# How a Nanobody Recognizes a Flavobacterium DUF2059 Protein

The target was a DUF2059 domain-containing protein from Flavobacterium, and the binder was a nanobody, a single antibody domain. Residues are numbered sequentially along each chain, not by an antibody scheme.

Target sequence: MKKKLLIMSMLFGVFSFSNAQSIGDLTKSANSTASKAASAATNSFDVAGIANQVMGLLSPKLKLSESQKPLVNSLVNELLNKKKNILPTAVSDKAGYASKMTAIRDLFPAKMKKIIKPEQYTALLGLLPKSASSPSVLTKMLY

Starting nanobody sequence: QVQLQESGGGLVQAGGSLRLSCAASGNISSINYMGWYRQAPGKEREFVAAIFWDGMIVYADSVKGRFTISRDNAKNTVYLQMNSLKPEDTAVYYCASSSPDYWGQGTQVTVSS

Co-folded model of the target and the binder:
């Protein structure tokens, strides 16, 4: 029995991509479409561009020193790459994605606390987004 | 005040190894971490590795598994063992400490293909 596009219709609103054809295998077609959507989202996830935006916020707001800037940039890139590697699961395994993103949200302030001074850390806590709907550039890294 | 003195740079063929040293003197008890940074021509200075006073170690992704940072507390010296060197590792390597920032003068590492 061939898979149908009905499940692909449900996924249309996520990424607006390919119309694969079989109703007879809806579960397999939905997983394939979700996998392609997740791969497309991963491929469009601009680690370098988002890292520059994050550093454009953090460097002035925390008053990062010249030794802190490259180390924080390295941490930011590390976490964005971890998120990029998790993105393929964002639709097909929402609970697993949420769990792994919670780990990233905990890891970022913990590692920053070792790098920056206490007063800089207090400023960081004031910048952290509270939810996935927050309009902060940090939401792109942490949710 | 903290003074940092690098040594150990040089020319090496790809696949080779070098060991950098950074000797610290002065008020080193105030340092939170010491680390290695590098700057290739036409590029911004980038982080390589750091060792924190509590012994935590951080590496940039580009050097993990190839570089090892270590510390000899008796000599107040931090080392960077660089193995499996690639031409893209060619840079001036700087030792630095933080809070406040102190920088060494840099040591050239050149990896020929």
């Amino acid at each position: 029995m061939k898979k149908k596009l009905l499940i692909m219709s449900m996924l249309f609103g996520v990424f607006s991509f390919s119309n694969a054809q079989s109703i007879g295998d809806l579960t397999k077609s939905a997983n394939s479409t979700a996998s392609k959507a997740a791969s497309a989202a991963t491929n469009s996830f601009d680690v370098a561009g988002i890292a520059n935006q994050v550093m454009g916020l953090l460097s002035p707001k925390l008053k990062l020193s010249e030794s802190q800037k490259p180390l924080v940039n390295s941490l930011v890139n590390e976490l964005l790459n971890k998120k990029k590697n998790i993105l393929p699961t964002a639709v097909s395994d929402k609970a697993g994605y949420a769990s792994k993103m919670t780990a990233i949200r905990d890891l970022f302030p913990a590692k920053m606390k070792k790098i920056i001074k206490p007063e800089q850390y207090t400023a960081l806590l004031g910048l952290l987004p509270k939810s996935a709907s927050s309009p902060s550039v940090l939401t792109k890294m942490l949710y | 005040q903290v003074q940092l003195q690098e040594s150990g740079g040089g020319l090496v063929q790809a696949g080779g190894s070098l060991r950098l040293s950074c000797a610290a003197s002065g008020n080193i008890s105030s340092i939170n971490y010491m680390g290695w940074y590098r700057q290739a021509p036409g590029k911004e200075r980038e982080f390589v590795a750091a060792i924190f006073w509590d012994g935590m170690i951080v590496y940039a992704d580009s050097v993990k598994g190839r570089f090892t940072i270590s510390r000899d507390n008796a000599k107040n010296t931090v080392y960077l063992q660089m193995n499996s060197l690639k031409p893209e590792d060619t840079a001036v390597y700087y030792c630095a400490s933080s809070s406040p920032d102190y920088w060494g003068q840099g040591t050239q590492v050149t990896v020929s293909s």

All structures and outcomes here were computed, not measured; they are what a structure prediction model expects, and real binding may differ.

## The site

The modelled site on the target combined three surfaces: a polar loop (Ser65, Glu66, Ser67), a largely greasy helical stretch (Pro70, Leu71, Ser74), and a second helix and loop rich in lysine (Lys114, Ile115, Lys117). In the starting nanobody, Asp101 of CDR3 hydrogen-bonded with the loop, aided by Ser98. Framework residues Tyr37, Phe47 and Trp103 covered the loop and the greasy stretch. From CDR2, Asp54 formed a salt bridge with Lys114, while Phe52 and Met56 lay against the same lysine. From CDR1, Tyr33 rested on Leu71 and Ile115, and Asn32 hydrogen-bonded to the backbone of Lys114.

Each mutant below was compared with the parent sequence, meaning the best design up to that point.

## Ser97→Leu, Ser99→Trp and Asp101→Ser

These three mutations fell in CDR3. Ser97 had only grazed the target's Ser67, and Ser99 had rested on Lys117. Asp101 had hydrogen-bonded to Ser65, Ser67 and the loop backbone. Relative to the parent sequence, the predicted affinity of this mutant was greatly lowered, and the parent was kept. The model gave no trustworthy placement, so the new contacts could not be read. Replacing the charged Asp101 with a shorter, neutral serine may have weakened the hold on the loop, but the three effects cannot be separated.

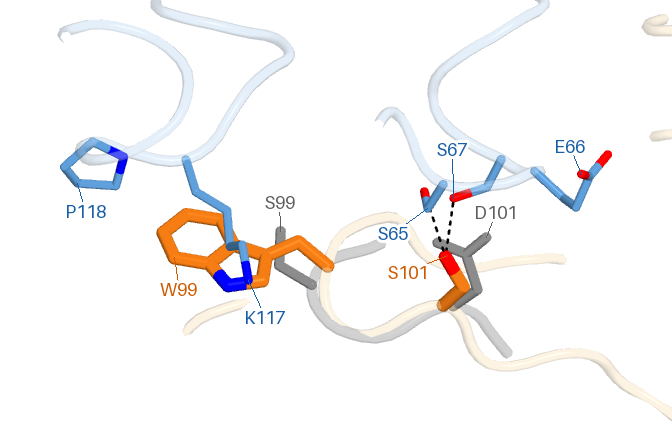
Ser99→Trp and Asp101→Ser, with the old side chains in gray, the new ones in orange, and the target's Ser65, Glu66, Ser67, Lys117 and Pro118 in blue. Throughout, dashed lines are the polar contacts of just the one model drawn; some don't hold up in repeat predictions, and the text doesn't count them.

## Asp54→Trp

In the parent, the CDR2 residue Asp54 made a salt bridge with the target's Lys114. The mutation was predicted to be strongly destabilizing for binding, so Asp54 stayed. The mutant's pose was too uncertain to interpret. A likely reason is charge: tryptophan is neutral and cannot pair with a lysine as an acid does.

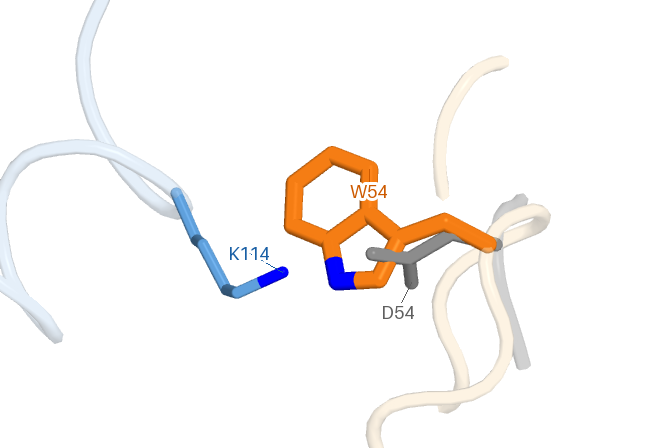
Asp54→Trp, laid onto the earlier design's pose, beside the target's Lys114.

## Tyr33→Thr, Asp54→Ser and Ser98→Tyr

This mutant changed one residue in each CDR. Tyr33 had rested on Leu71 and Ile115, Asp54 had paired with Lys114, and Ser98 had hydrogen-bonded to Ser67. Binding was predicted to be severely impaired, and the parent sequence was unchanged. Again no reliable interface emerged. The mutant lost an aromatic ring and an acid and gained bulk at position 98; any of these could have contributed, and nothing here tells them apart.

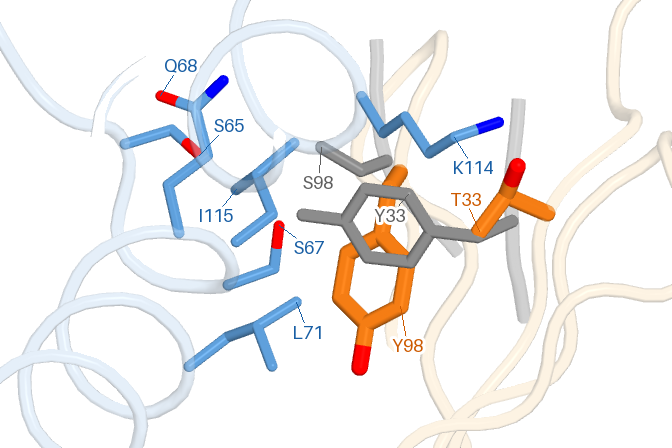
Tyr33→Thr and Ser98→Tyr, laid onto the earlier design's pose, with the target's Ser65, Ser67, Gln68, Leu71, Lys114 and Ile115.

## Val58→Ile, Ser97→Asp and Asp101→Thr

Val58, in CDR2, had only brushed Leu71, and Ser97 had grazed Ser67. Asp101 again supplied the hydrogen bonds to the loop. Together, the mutations were predicted to be about neutral for binding, and they were not adopted. Thr101 had no steady contact with the target, but other bonds appeared: the backbones of Asp97 and Ser98 bonded to Ser67 and Ser65, Tyr33 bonded to Ser67, and Ser99 to Lys117. These new polar contacts may have offset the loss of Asp101.

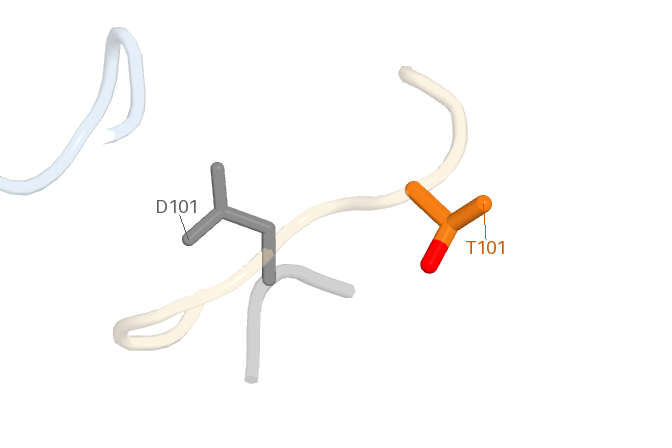
Asp101→Thr, with the old binder laid onto the new pose and no target residue close enough to be drawn.

## Asp54→Tyr

The parent's Asp54 still held its salt bridge with Lys114. With tyrosine there, the predicted affinity for the target was greatly lowered, and the parent was retained. Tyr54 did lie against Lys114, but the salt bridge was gone, as were the hydrogen bonds from Asn32 to the backbone of Lys114 and from Ser98 to Ser67. Contact with the lysine apparently did not make up for the missing negative charge.

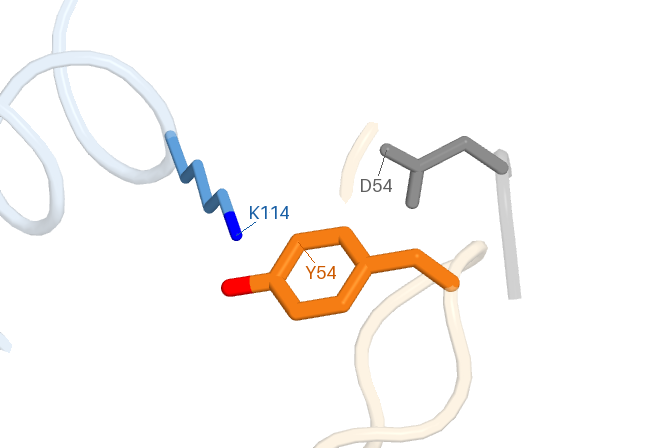
Asp54→Tyr beside the target's Lys114.

## Tyr33→Asn

Tyr33 had placed its ring on Leu71 and Ile115. The model judged this mutation roughly neutral for binding, and it was not carried forward. Asn33 made no steady contact. Elsewhere, Arg45 gained a salt bridge with the target's Glu66 and Asp54 settled more closely on Lys114, while Ser98 and Asp101 lost some of their hydrogen bonds to the loop. The new charge pairing may have balanced the losses.

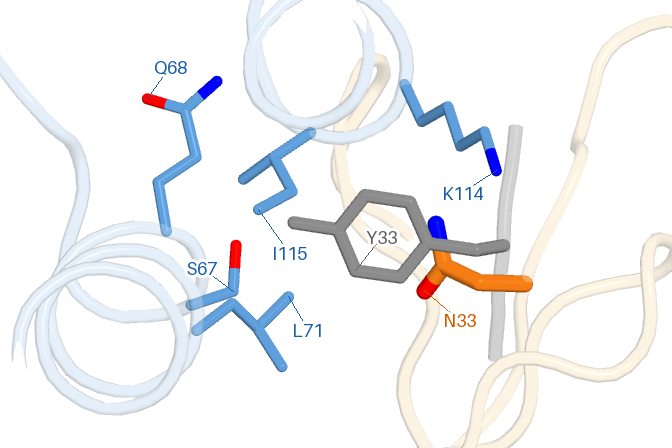
Tyr33→Asn, with the target's Ser67, Gln68, Leu71, Lys114 and Ile115.

## Ser98→Val

Ser98, in CDR3, had hydrogen-bonded to Ser67. The valine mutant was predicted to be heavily impaired in binding, and serine was kept. No dependable pose was available to show why. Valine is bulkier than serine and cannot form the side-chain hydrogen bond, so either its size or its lack of polarity may have been at fault.

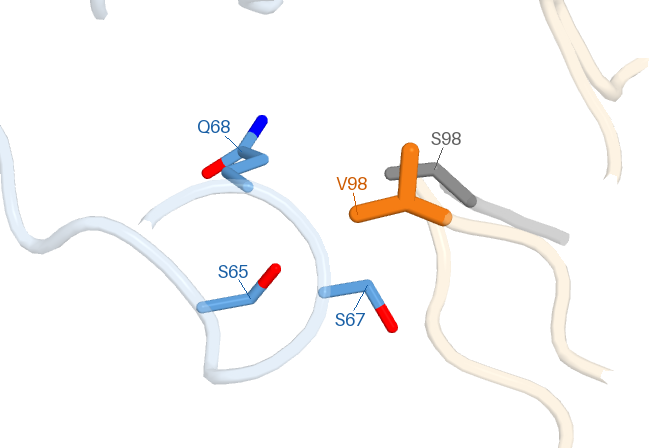
Ser98→Val, with the target's Ser65, Ser67 and Gln68.

## Asn32→Tyr, Ser97→Gly and Ser99→Arg

Asn32 had bonded to the backbone of Lys114, Ser97 had grazed Ser67, and Ser99 had rested on Lys117. This combination was predicted to help binding, and all three mutations were carried into a new parent sequence. Arg99 hydrogen-bonded to the backbone of Lys114 and Ile116 and lay along Ile116 and Lys117. Tyr32 made only slight contact with Lys114, and Gly97 still grazed Ser67, while the unchanged Tyr33 gained a bond to the backbone of Ile115. Arginine's length and several hydrogen-bonding groups plausibly contributed, but the combination does not prove it.

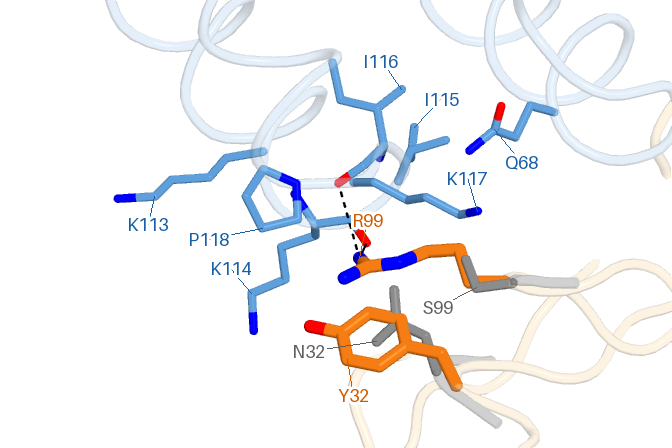
Asn32→Tyr and Ser99→Arg, with the target's Gln68, Lys113, Lys114, Ile115, Ile116, Lys117 and Pro118.

## Tyr32→Gly, Arg99→Ser and Asp101→Leu

In the new parent, Tyr32 lightly touched Lys114, Arg99 held the backbone of Lys114 and Ile116, and Asp101 bonded to the loop. Relative to that parent, predicted affinity was greatly lowered, and none of the mutations was kept. The interface could not be modelled with confidence. Serine is shorter than arginine, and leucine cannot hydrogen-bond through its side chain; both changes could have hurt, in unknown proportion.

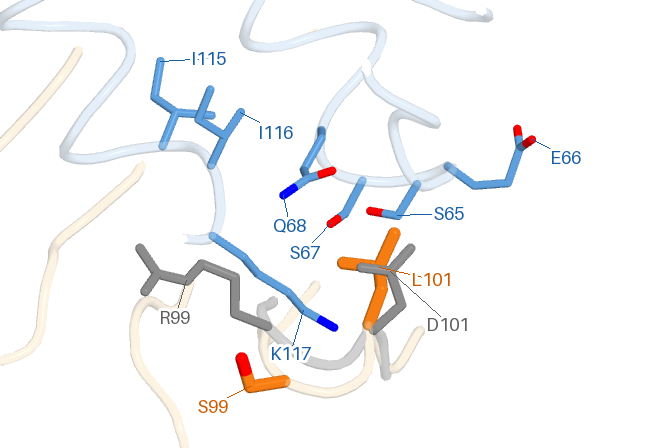
Arg99→Ser and Asp101→Leu, laid onto the earlier design's pose, with the target's Ser65, Glu66, Ser67, Gln68, Ile115, Ile116 and Lys117.

## Val58→Tyr

Val58 had barely reached Leu71. Here the mutation was predicted to be stabilizing for binding, and Tyr58 joined the parent sequence. The new side chain lay on Ser74 and Leu75 and hydrogen-bonded to Glu78. Arg45 also gained a salt bridge with Glu66, and Tyr33 exchanged its bond to the Ile115 backbone for one to Ser67. Tyrosine probably suited this spot because its ring can cover a greasy surface while its hydroxyl bonds to an acid.

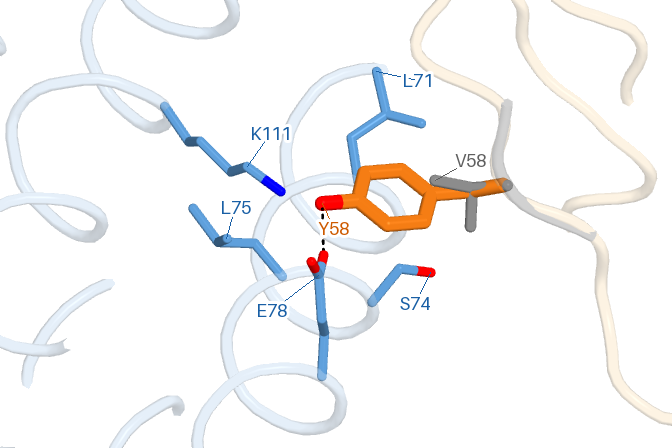
Val58→Tyr, with the old binder laid onto the new pose and the target's Leu71, Ser74, Leu75, Glu78 and Lys111.

## Tyr58→Asn, Arg99→Ile and Asp101→Glu

Tyr58 now touched Ser74, Leu75 and Glu78. Arg99 bonded to the backbone of Lys113 and Ile116, and Asp101 to the loop. Binding was predicted to be severely impaired, and the parent stayed as it was. Asn58 only brushed Leu71, and Ile99 kept contact with Lys117 but lost the backbone bonds. Glu101 preserved hydrogen bonds to Ser65, Ser67 and the loop backbone. The polar contacts lost at 58 and 99 may have mattered, though a cost from the longer acid cannot be excluded.

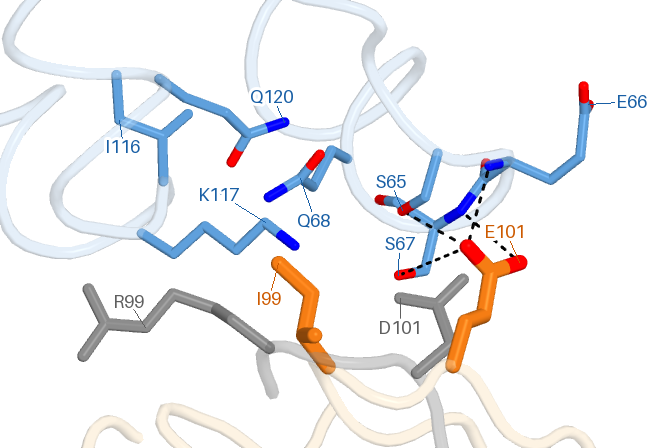
Arg99→Ile and Asp101→Glu, with the target's Ser65, Glu66, Ser67, Gln68, Ile116, Lys117 and Gln120.

## Tyr58→Val, Gly97→Ser and Arg99→Ser

This mutant restored the starting residues at all three positions. Tyr58 and Arg99 had made the contacts just described, whereas Gly97 had no steady contact. Together the mutations were predicted to hurt binding, and they were rejected. Val58 touched Leu71, Ser99 scarcely met Lys117, and Ser97 made no steady contact. The salt bridge from Arg45 to Glu66 also disappeared. Smaller side chains at 58 and 99 probably gave up reach, but their shares remain unknown.

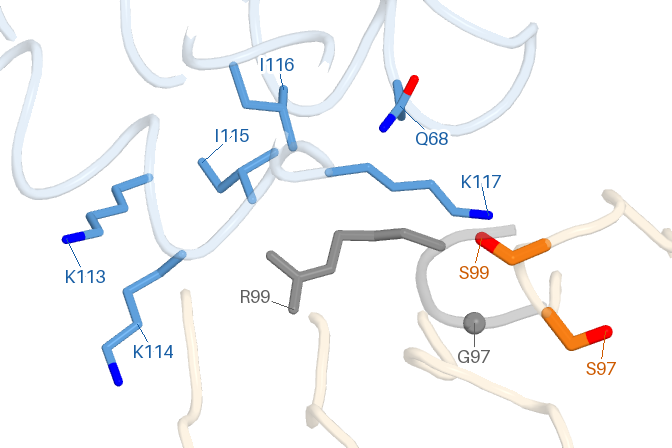
Gly97→Ser and Arg99→Ser, with the target's Gln68, Lys113, Lys114, Ile115, Ile116 and Lys117.

## Asp101→Ile

Asp101 was still hydrogen-bonded to Ser65, Ser67 and the backbone of Ser67. Changing it alone to isoleucine was predicted to lower affinity greatly, and the aspartate was retained. No credible placement was obtained. The likely reason is polarity: isoleucine's side chain cannot replace hydrogen bonds to a serine-rich loop.

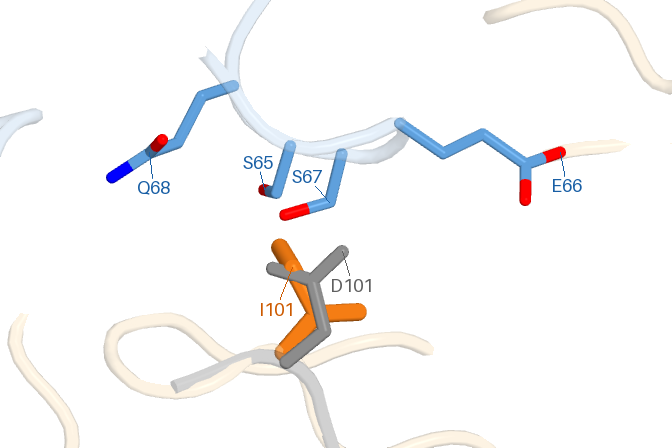
Asp101→Ile, laid onto the earlier design's pose, with the target's Ser65, Glu66, Ser67 and Gln68.

## Tyr33→Glu

In this parent, Tyr33 bonded to Ser67 and rested on Leu71 and Ile115. The glutamate mutation was predicted to be strongly destabilizing for binding, and tyrosine stayed. The mutant's contacts could not be resolved. A negative charge may have been poorly suited to the greasy Leu71 and Ile115, whereas the neutral asparagine had been tolerated in the starting sequence.

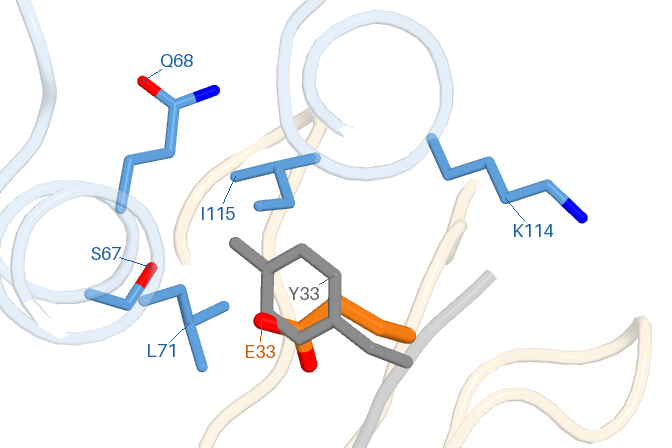
Tyr33→Glu, with the target's Ser67, Gln68, Leu71, Lys114 and Ile115.

## Tyr33→Gln, Asp54→Leu and Tyr58→Phe

Tyr33 spanned Ser67, Leu71 and Ile115, Asp54 paired with Lys114, and Tyr58 bonded to Glu78. The triple mutant was predicted to be severely impaired in binding, so the parent was kept. Its interface was not confidently defined. Losing the acid at 54 is a plausible contributor, since leucine cannot form a salt bridge, but the other two changes may also have counted.

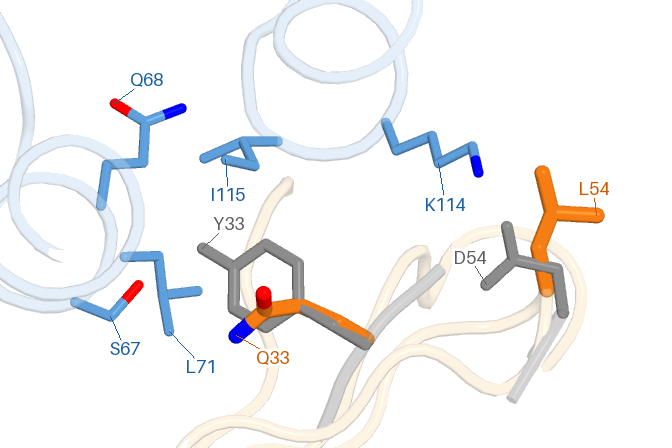
Tyr33→Gln and Asp54→Leu, laid onto the earlier design's pose, with the target's Ser67, Gln68, Leu71, Lys114 and Ile115.

## Ser98→Gly

Since the arrival of Tyr58, Ser98 had only skimmed Ser67, without its earlier hydrogen bond. The glycine mutation was predicted to raise affinity, and it was carried forward. Gly98 touched Ser67 just as lightly, so the contacts do not explain the gain. Its small size may have suited a cramped position, which would also fit the poor result with valine.

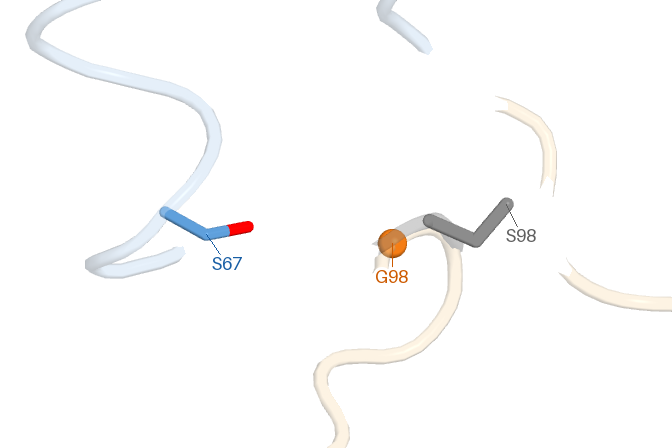
Ser98→Gly beside the target's Ser67.

## The final design

The best design overall carried Asn32→Tyr, Val58→Tyr, Ser97→Gly, Ser98→Gly and Ser99→Arg. It was predicted to bind far better than the starting nanobody.

Final nanobody sequence: QVQLQESGGGLVQAGGSLRLSCAASGNISSIYYMGWYRQAPGKEREFVAAIFWDGMIYYADSVKGRFTISRDNAKNTVYLQMNSLKPEDTAVYYCAGGRPDYWGQGTQVTVSS

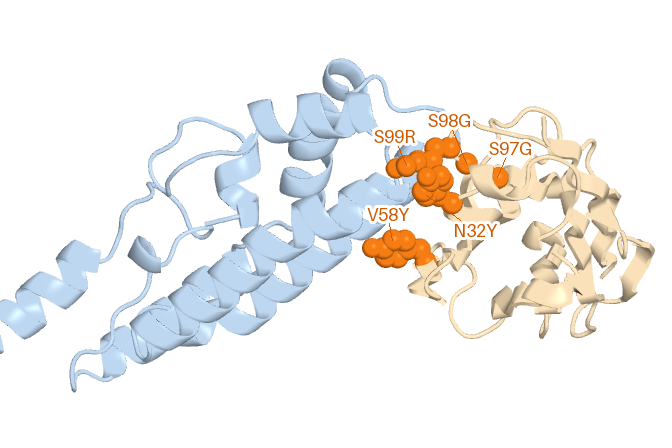
The whole final complex, with the target in pale blue, the binder in pale orange, and the side chains that differ from the start as orange spheres.

## What this target wants from a binder

The predictions favored an acid at binder position 54, facing the target's Lys114. Tryptophan and tyrosine each failed there alone, and serine and leucine appeared only in failed combinations. Aspartate was also favored at 101, against the Ser65–Ser67 loop. Isoleucine alone was strongly disfavored, although threonine was tolerated in one combination that gained other bonds. Glutamate kept the bonds but was tried only in a failed combination.

At 58, tyrosine was the best choice seen, joining Ser74 and Leu75 to Glu78. At 99, a long, polar arginine was favored for reaching the backbone near Lys113 to Ile116, though it was never tested alone. Position 98 favored something very small, and bulk there should be avoided. At 33, an aromatic ring fitted Leu71 and Ile115, and asparagine was tolerated in the starting sequence, but a negative charge was strongly disfavored. The roles of Tyr32 and Gly97 remain unresolved, since both arrived together with Arg99.

Framework residues Tyr37, Arg45, Phe47 and Trp103, with Phe52 and Met56 from CDR2, completed the modelled interface. They were never varied, so their contacts suggest they are worth keeping but do not prove it.